The target is the plant protein yippee-like At4g27745, from Streptophytina.

Target sequence: MAQAIGPRLYSCCNCRNHVGLHDDIISKAFQGRTGRAFLFSHAMNIVVGPKEDRNLLTGLHTVADISCVDCNEPLGWKYERAYETSQKYKEGKFIFEKAKIVKEDW

The binder is a 117-residue nanobody with this starting sequence: EVQLVESGGGLVQPGRSLTLSCAASGSISDDDVMGWYRQAPGKQRELVAAIIGRLTYYADSVKGRFTISRDNAKNSIYLQMNSLRPEDTALYYCARIATNGDDETYWGQGTQVTVSS

This is the structural model for those sequences.
Amino acid sequence: MAQAIGPRLYSCCNCRNHVGLHDDIISKAFQGRTGRAFLFSHAMNIVVGPKEDRNLLTGLHTVADISCVDCNEPLGWKYERAYETSQKYKEGKFIFEKAKIVKEDW
Amino acid sequence: EVQLVESGGGLVQPGRSLTLSCAASGSISDDDVMGWYRQAPGKQRELVAAIIGRLTYYADSVKGRFTISRDNAKNSIYLQMNSLRPEDTALYYCARIATNGDDETYWGQGTQVTVSS
Repeated sequence: MAQAIGPRLYSCCNCRNHVGLHDDIISKAFQGRTGRAFLFSHAMNIVVGPKEDRNLLTGLHTVADISCVDCNEPLGWKYERAYETSQKYKEGKFIFEKAKIVKEDW
Repeated sequence: EVQLVESGGGLVQPGRSLTLSCAASGSISDDDVMGWYRQAPGKQRELVAAIIGRLTYYADSVKGRFTISRDNAKNSIYLQMNSLRPEDTALYYCARIATNGDDETYWGQGTQVTVSS
């Protein structure tokens, strides 16, 4: 059967645990601490850390760092709240830093 | 630098529909955050709708009535406005909205929408 076509996955760079789906990428035009970052609508197999407020160039946000559930590798952050209306599309969404994720067999 | 030109505004009766168009001079893509703002007399400019990739955002006051869409091949963004109300009267601006890698929002000149019985 041609049932091998599963979702296109991204994995933790350190332990290869599955953390995101290609189809959940909203934008590849973000920036993180280590370079390019991808905004995802969903994340899996991650731990959400403590909330903290950060003054970003686009205004005040509440964010929480995220890490791999299996190996604790830092992967990016979750946007918990955006205080500027123009930035509210980010709320509940996840940043994965490109350097922290790898494509899984695709 | 991106130039944005809005069109499609006008005078309409309550309950009617309008489609606003915004032409961009430079290329736009699914990675760009594009949106529509409006400013009523004596009020601050407010975000009405935004689109990035497949994701859309709407202000509570317009949900279910307005639809934002994008045609990247035409470098254009649209706002379909249905069931218009007098409180929708405003100058409507197309915008390329700042992101964390781009700290400037670019605005068009605006197109007037007037909803009056």

The site centers on two target segments, the helix and loop at D23 to Q31 and the helical stretch T85 to Y89, together with loop residue T58 and strand residues W77, Y79 and K93. Numbering is sequential along each chain and follows no antibody scheme. All structures and effects on binding are computed from a model of the interface, not measured. Each mutant is built on and compared with the working design, the best one so far.

## Mutant 1: Y57R

Modeling suggests that Y57R, in CDR2, loosens binding relative to the starting design. A charged side chain replaces an aromatic one, but neither binder docks reliably, so contacts cannot explain the result.

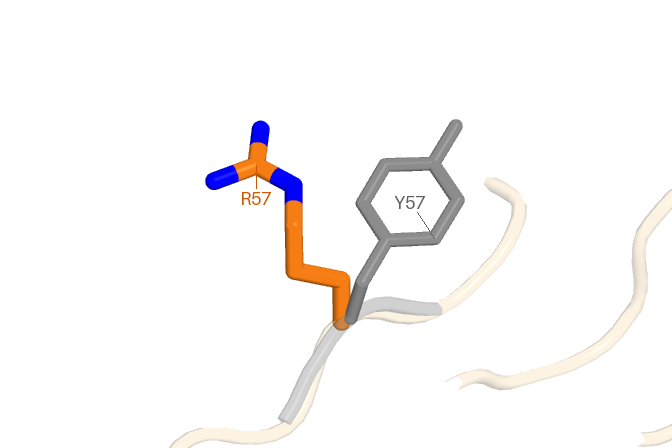
Y57R, with the old binder laid onto the new pose, shows the old side chain in gray and the new in orange; target residues, blue in close-ups, are too distant to be drawn. Throughout, dashed lines are the polar contacts of just the one model drawn; the description keeps to bonds found in a majority of the models.

## Mutant 2: D31S and N100R

For the D31S and N100R mutant, the predicted strength of binding shrinks. CDR1 loses a negative charge and CDR3 gains a positive one. Placement remains uncertain, and neither replacement can be singled out.

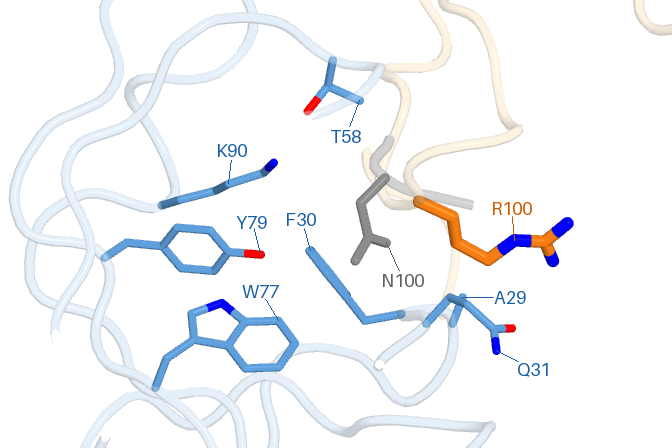
N100R with target A29, F30, Q31, T58, W77, Y79 and K90.

## Mutant 3: V33W and G53L

V33W with G53L leaves the binder's modeled hold looser. Both add hydrophobic bulk, in CDR1 and CDR2 respectively, and the second removes a flexible glycine. No dependable pose reveals which matters.

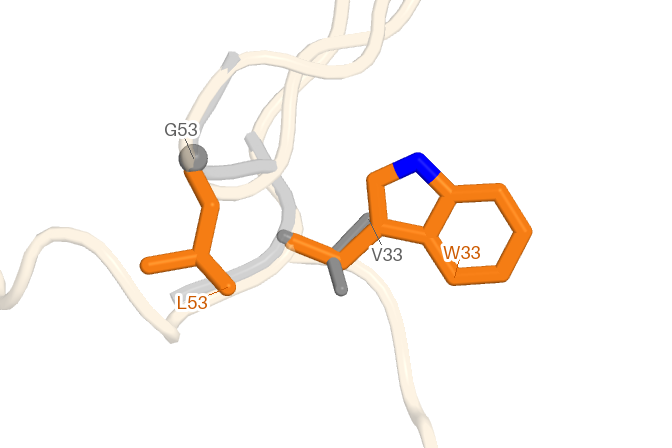
V33W and G53L, with the old binder laid onto the new pose and no target residue nearby.

## Mutant 4: I52F

Applied to this binder, I52F is predicted to be detrimental. An aromatic ring replaces a branched aliphatic side chain in CDR2, and the complex stays unresolved. The starting sequence remains the working design.

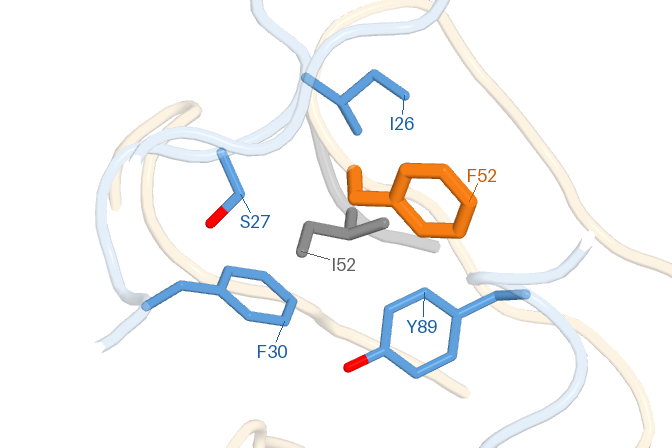
I52F with target I26, S27, F30 and Y89.

## Mutant 5: V33L

Computed binding places V33L far above the working design. The binder now adopts a credible pose, with L33 of CDR1 against target Y89. Leucine extends one carbon farther than valine, which plausibly lets it reach the aromatic ring while staying nonpolar. V33L is carried forward.

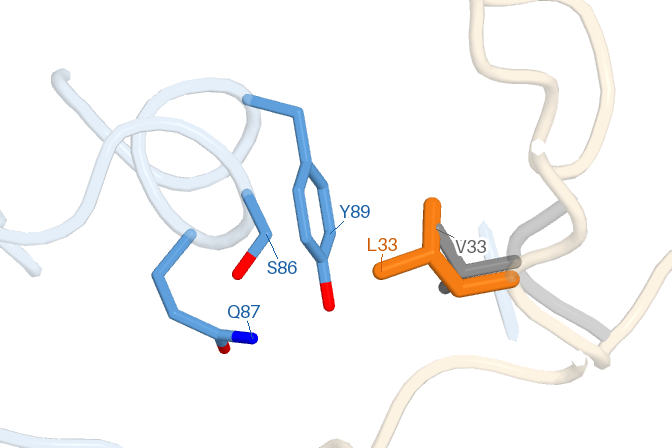
V33L with target S86, Q87 and Y89.

## Mutant 6: Y57R

The Y57R mutant, now on the L33 background, is dropped for far weaker predicted binding. Binder Y57 rests against target T85, whereas the mutant has no reliable pose. In this background, arginine apparently fails to make up for the ring's packing.

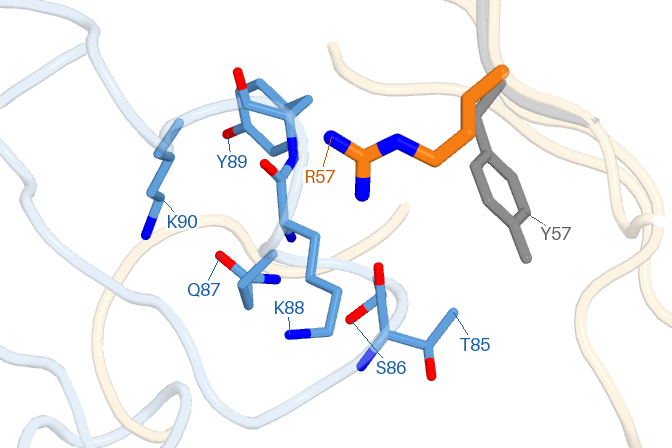
Y57R, laid onto the earlier pose, with target T85 through K90.

## Mutant 7: D30Y

The modeled complex suggests that D30Y loosens binding. Aspartate and tyrosine at this CDR1 position both only graze target I26, so the ring adds no real packing. Elsewhere, binder D103 loses its contact with target L57, though that need not be the cause.

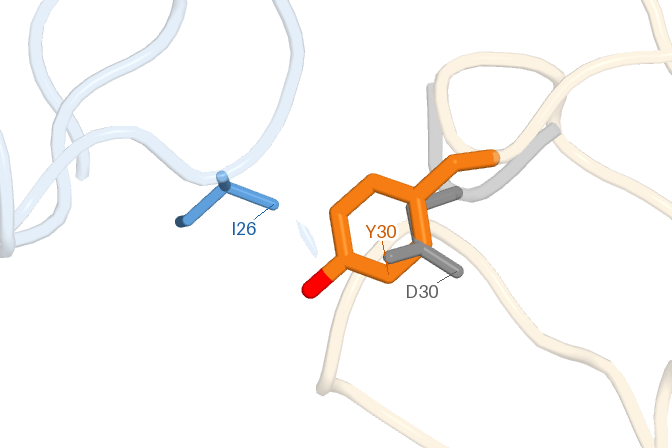
D30Y with target I26.

## Mutant 8: Y57R and D102N

For Y57R with D102N, predicted binding strength shrinks sharply, and the pose becomes uncertain. Binder D102, in CDR3, has no stable partner to lose. Neutralizing it does not rescue Y57R, which is already very costly alone.

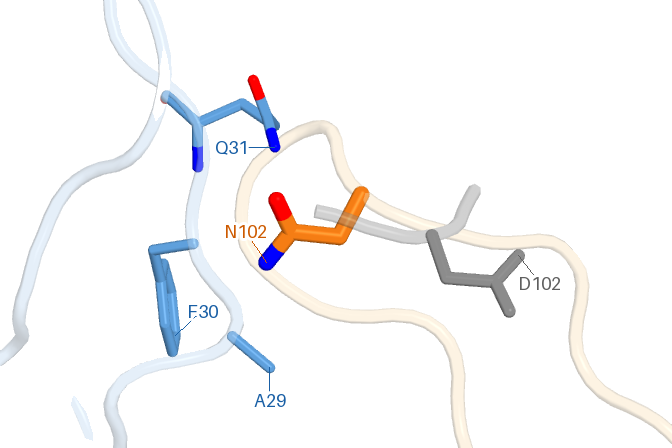
D102N, laid onto the earlier pose, with target A29, F30 and Q31.

## Mutant 9: Y57R and N100D

Y57R with N100D leaves the predicted hold far looser, with no settled pose. Binder N100 lies against target F30 and Q31 and hydrogen-bonds to the Q31 backbone. Aspartate lacks the amide's hydrogen-bond donor, which could matter, but Y57R alone may account for the decline.

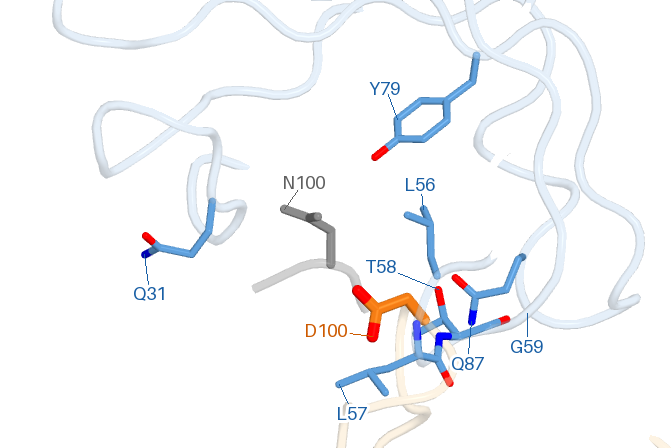
N100D, laid onto the earlier pose, with target residues including Q31, T58 and Q87.

## Mutant 10: T99A

In this binder, T99A is predicted to harm binding. T99 of CDR3 brushes target A29, F30, T58, Q87 and Y89. Alanine loses A29 and F30 and lightly meets K90, while binder D103 leaves target L57. Threonine may help fill the space between the two target segments.

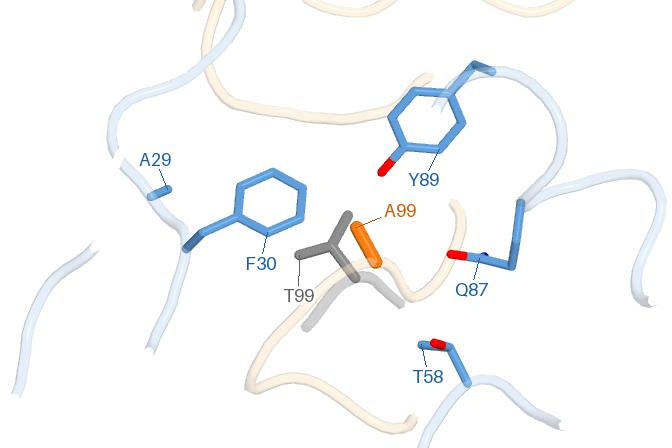
T99A with target A29, F30, T58, Q87 and Y89.

## Mutant 11: T99W

The computation places T99W far below the working design. Threonine's light contacts give way to an undefined pose, perhaps because the indole is too large for the space. With alanine also unfavorable, this position appears to suit a side chain near threonine's size.

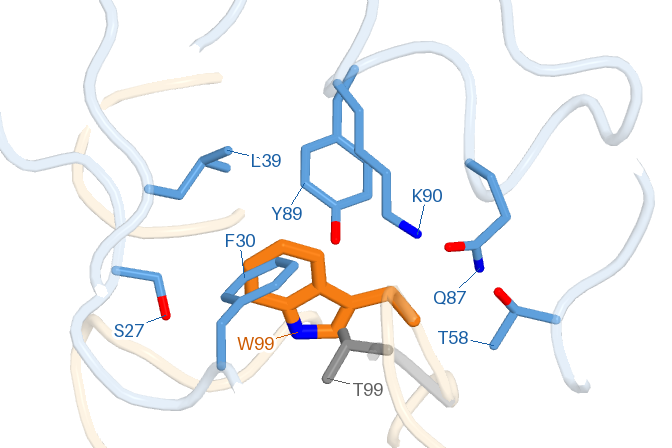
T99W, laid onto the earlier pose, with target residues including F30, L39 and Y89.

## Mutant 12: L33V and G101K

The L33V and G101K mutant is discarded, as it is expected to bind far worse. The reversion removes the leucine that meets target Y89, and docking is again unreliable. That could suffice, obscuring the effect of lysine where binder G101 skims target A29, F30 and Q31.

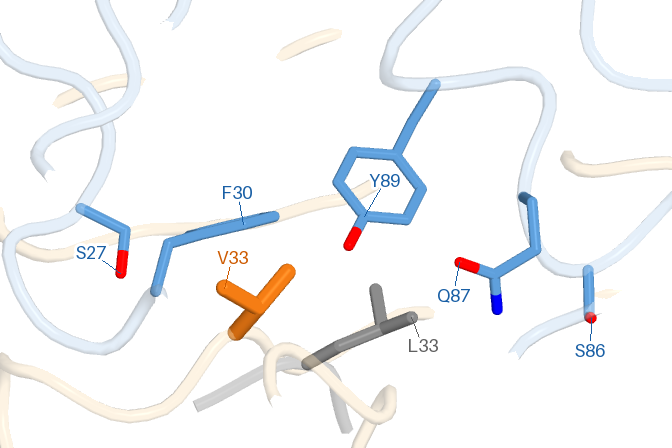
L33V with target S27, F30, S86, Q87 and Y89.

## Mutant 13: G101T

The modeled complex indicates that G101T weakens binding. Glycine's glancing contacts with target A29 to Q31 disappear, and threonine finds no consistent partner. A branched side chain may restrict the CDR3 conformation that approaches this loop.

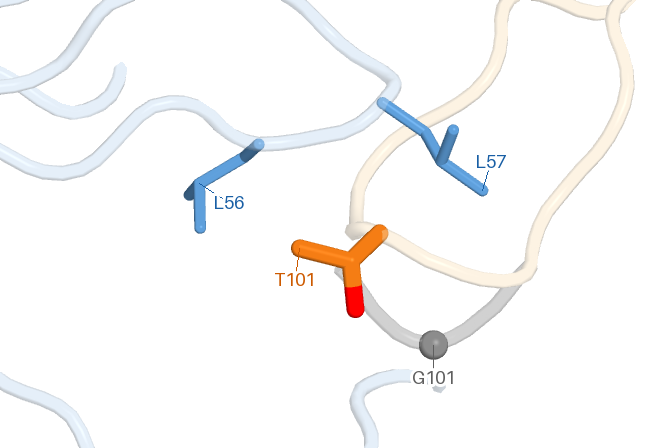
G101T, with the old binder laid onto the new pose, near target L56 and L57.

## Mutant 14: D31L and T99W

For D31L with T99W, computed binding strength falls steeply, and no clear pose remains. Binder D31 lies along target S27 to A29, with a backbone hydrogen bond to S27 and another bond to the K28 backbone. Leucine's side chain cannot hydrogen-bond, but its cost is unclear because T99W alone is so damaging.

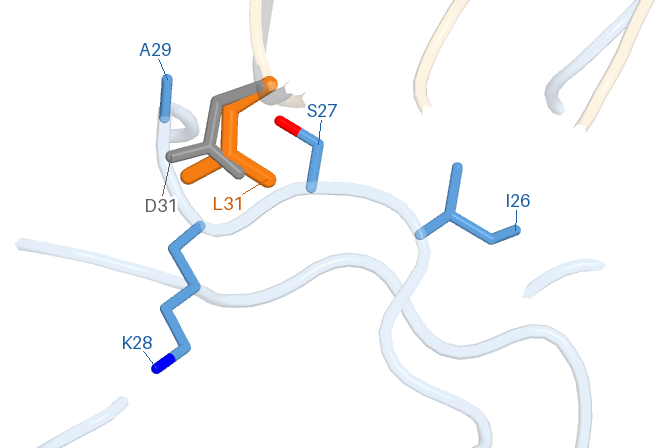
D31L, laid onto the earlier pose, with target I26 through A29.

## Mutant 15: I52L and N100Y

I52L with N100Y leaves the expected hold much looser and the placement uncertain. Binder I52 nestles against target I26, S27 and Y89, while N100 engages target F30 and Q31. Altered branching at the first, a bulky ring at the second, or both could spoil the fit.

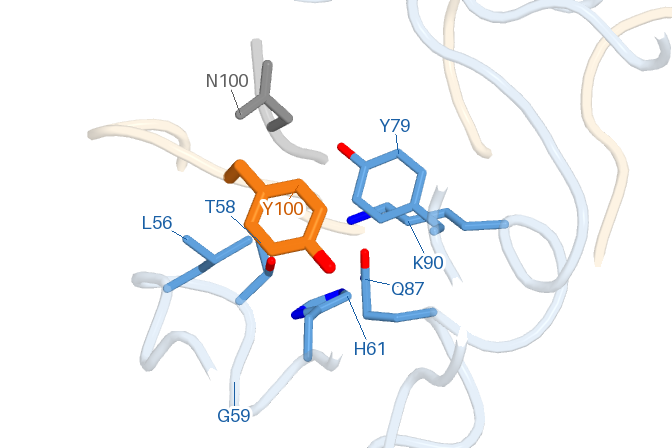
N100Y, laid onto the earlier pose, with target residues including T58, Y79 and Q87.

## Mutant 16: I52E

Applied to the working design, I52E is predicted to be highly detrimental. The binder no longer docks convincingly. Burying a carboxylate against target I26 and Y89, where isoleucine supplies nonpolar packing, probably carries a large desolvation cost.

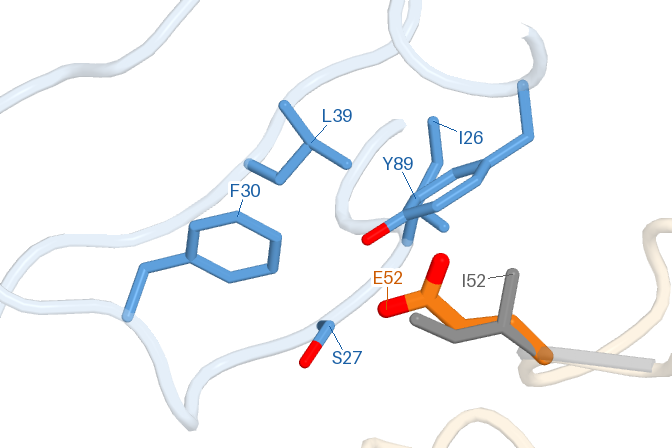
I52E, laid onto the earlier pose, with target I26, S27, F30, L39 and Y89.

## Mutant 17: D32Y and Y57R

Predicted binding puts D32Y with Y57R above the working design. In CDR1, D32 has no lasting contact, while Y32 grazes target A29. R57 exchanges tyrosine's contact with target T85 for packing against K88 and Y89, as arginine's long chain and flat end allow. Binder D103 loses target L57.

Mutant 6 differs only in lacking D32Y, so that replacement appears to make R57 acceptable. Its faint contact does not explain how, and D32Y is untested alone. Both replacements are carried forward with V33L.

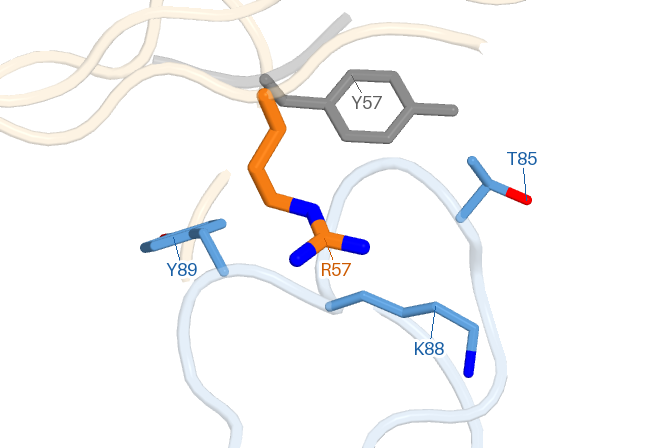
Y57R with target T85, K88 and Y89.

## Mutant 18: I52H

The I52H mutant is rejected, with far poorer predicted binding. Packing against target I26, S27 and Y89 gives way to an unreliable pose. Like glutamate, histidine is probably too polar and differently shaped to substitute for isoleucine.

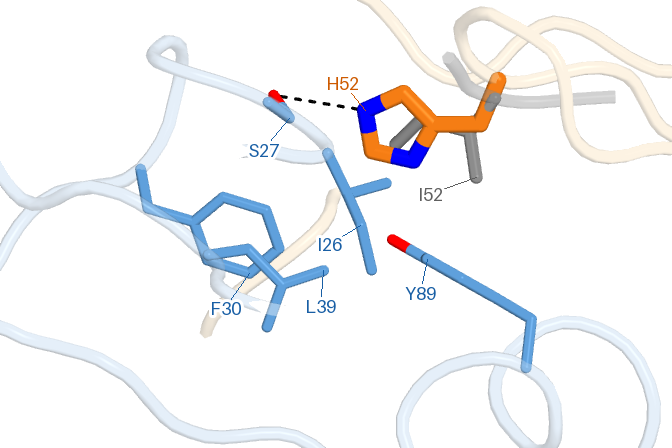
I52H with target I26, S27, F30, L39 and Y89.

## Mutant 19: L33Y and R57D

The modeled complex suggests that L33Y with R57D greatly loosens binding. Y33 keeps target Y89, packs against S86 and hydrogen-bonds to its backbone, and binder D103 regains target L57. However, D57 loses target K88 and Y89, and binder framework residue L47 loses target T85. These losses seem to outweigh the gains, although the replacements cannot be separated.

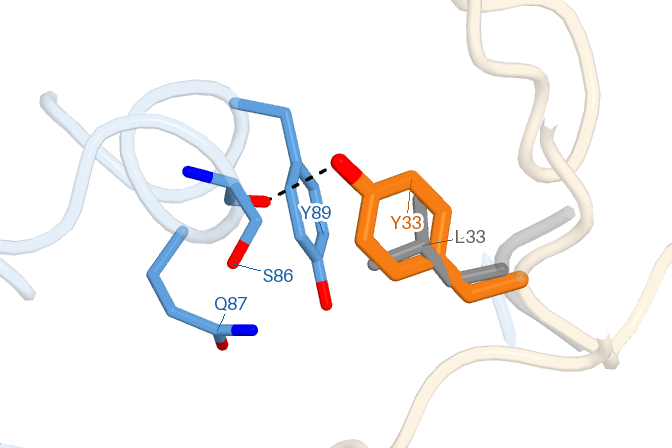
L33Y with target S86, Q87 and Y89.

## Final design and target preferences

The best design is mutant 17, which carries D32Y, V33L and Y57R. It is predicted to bind far better than the start, with moderate confidence in its interface.

Final sequence: EVQLVESGGGLVQPGRSLTLSCAASGSISDDYLMGWYRQAPGKQRELVAAIIGRLTRYADSVKGRFTISRDNAKNSIYLQMNSLRPEDTALYYCARIATNGDDETYWGQGTQVTVSS

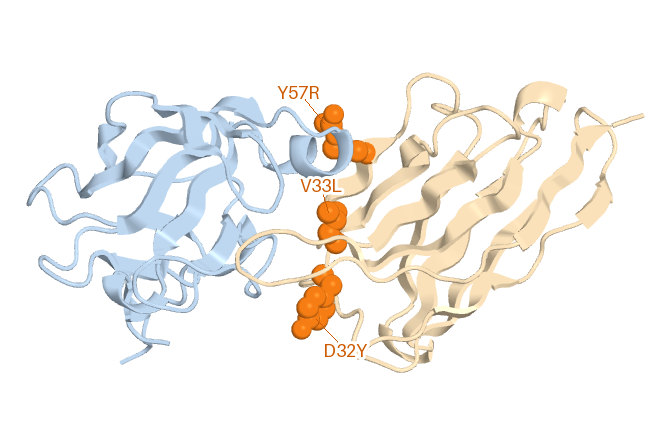
The final complex, with the target pale blue, the binder pale orange and side chains that differ from the start as orange spheres.

The predictions favor aliphatic packing around target Y89 and I26. Binder L33 meets Y89, L55 meets I26, and I52 bridges the two. Along the target helix, binder L47 covers T85 and S86, and R57 lies against K88 and Y89, although arginine is favored only alongside Y32.

Hydrogen bonds involving backbone atoms surround this core. They join binder D31 to target S27 and K28, binder R54 to target D23, binder A98 to target Q87, and binder N100 to target Q31. This geometry suggests keeping short polar side chains at binder positions 31 and 100, though neither is tested alone. The roles of L47, R54, L55 and A98 rest on modeled contacts only.

The predictions disfavor charged or polar residues at binder position 52, valine at 33, alanine or tryptophan in place of T99, threonine in place of G101, and tyrosine at 30. Aromatics at 33 and aspartate at 57 also fare poorly, but appear only in double mutants. As Y57R shows, a replacement disfavored alone can still belong to a favored combination.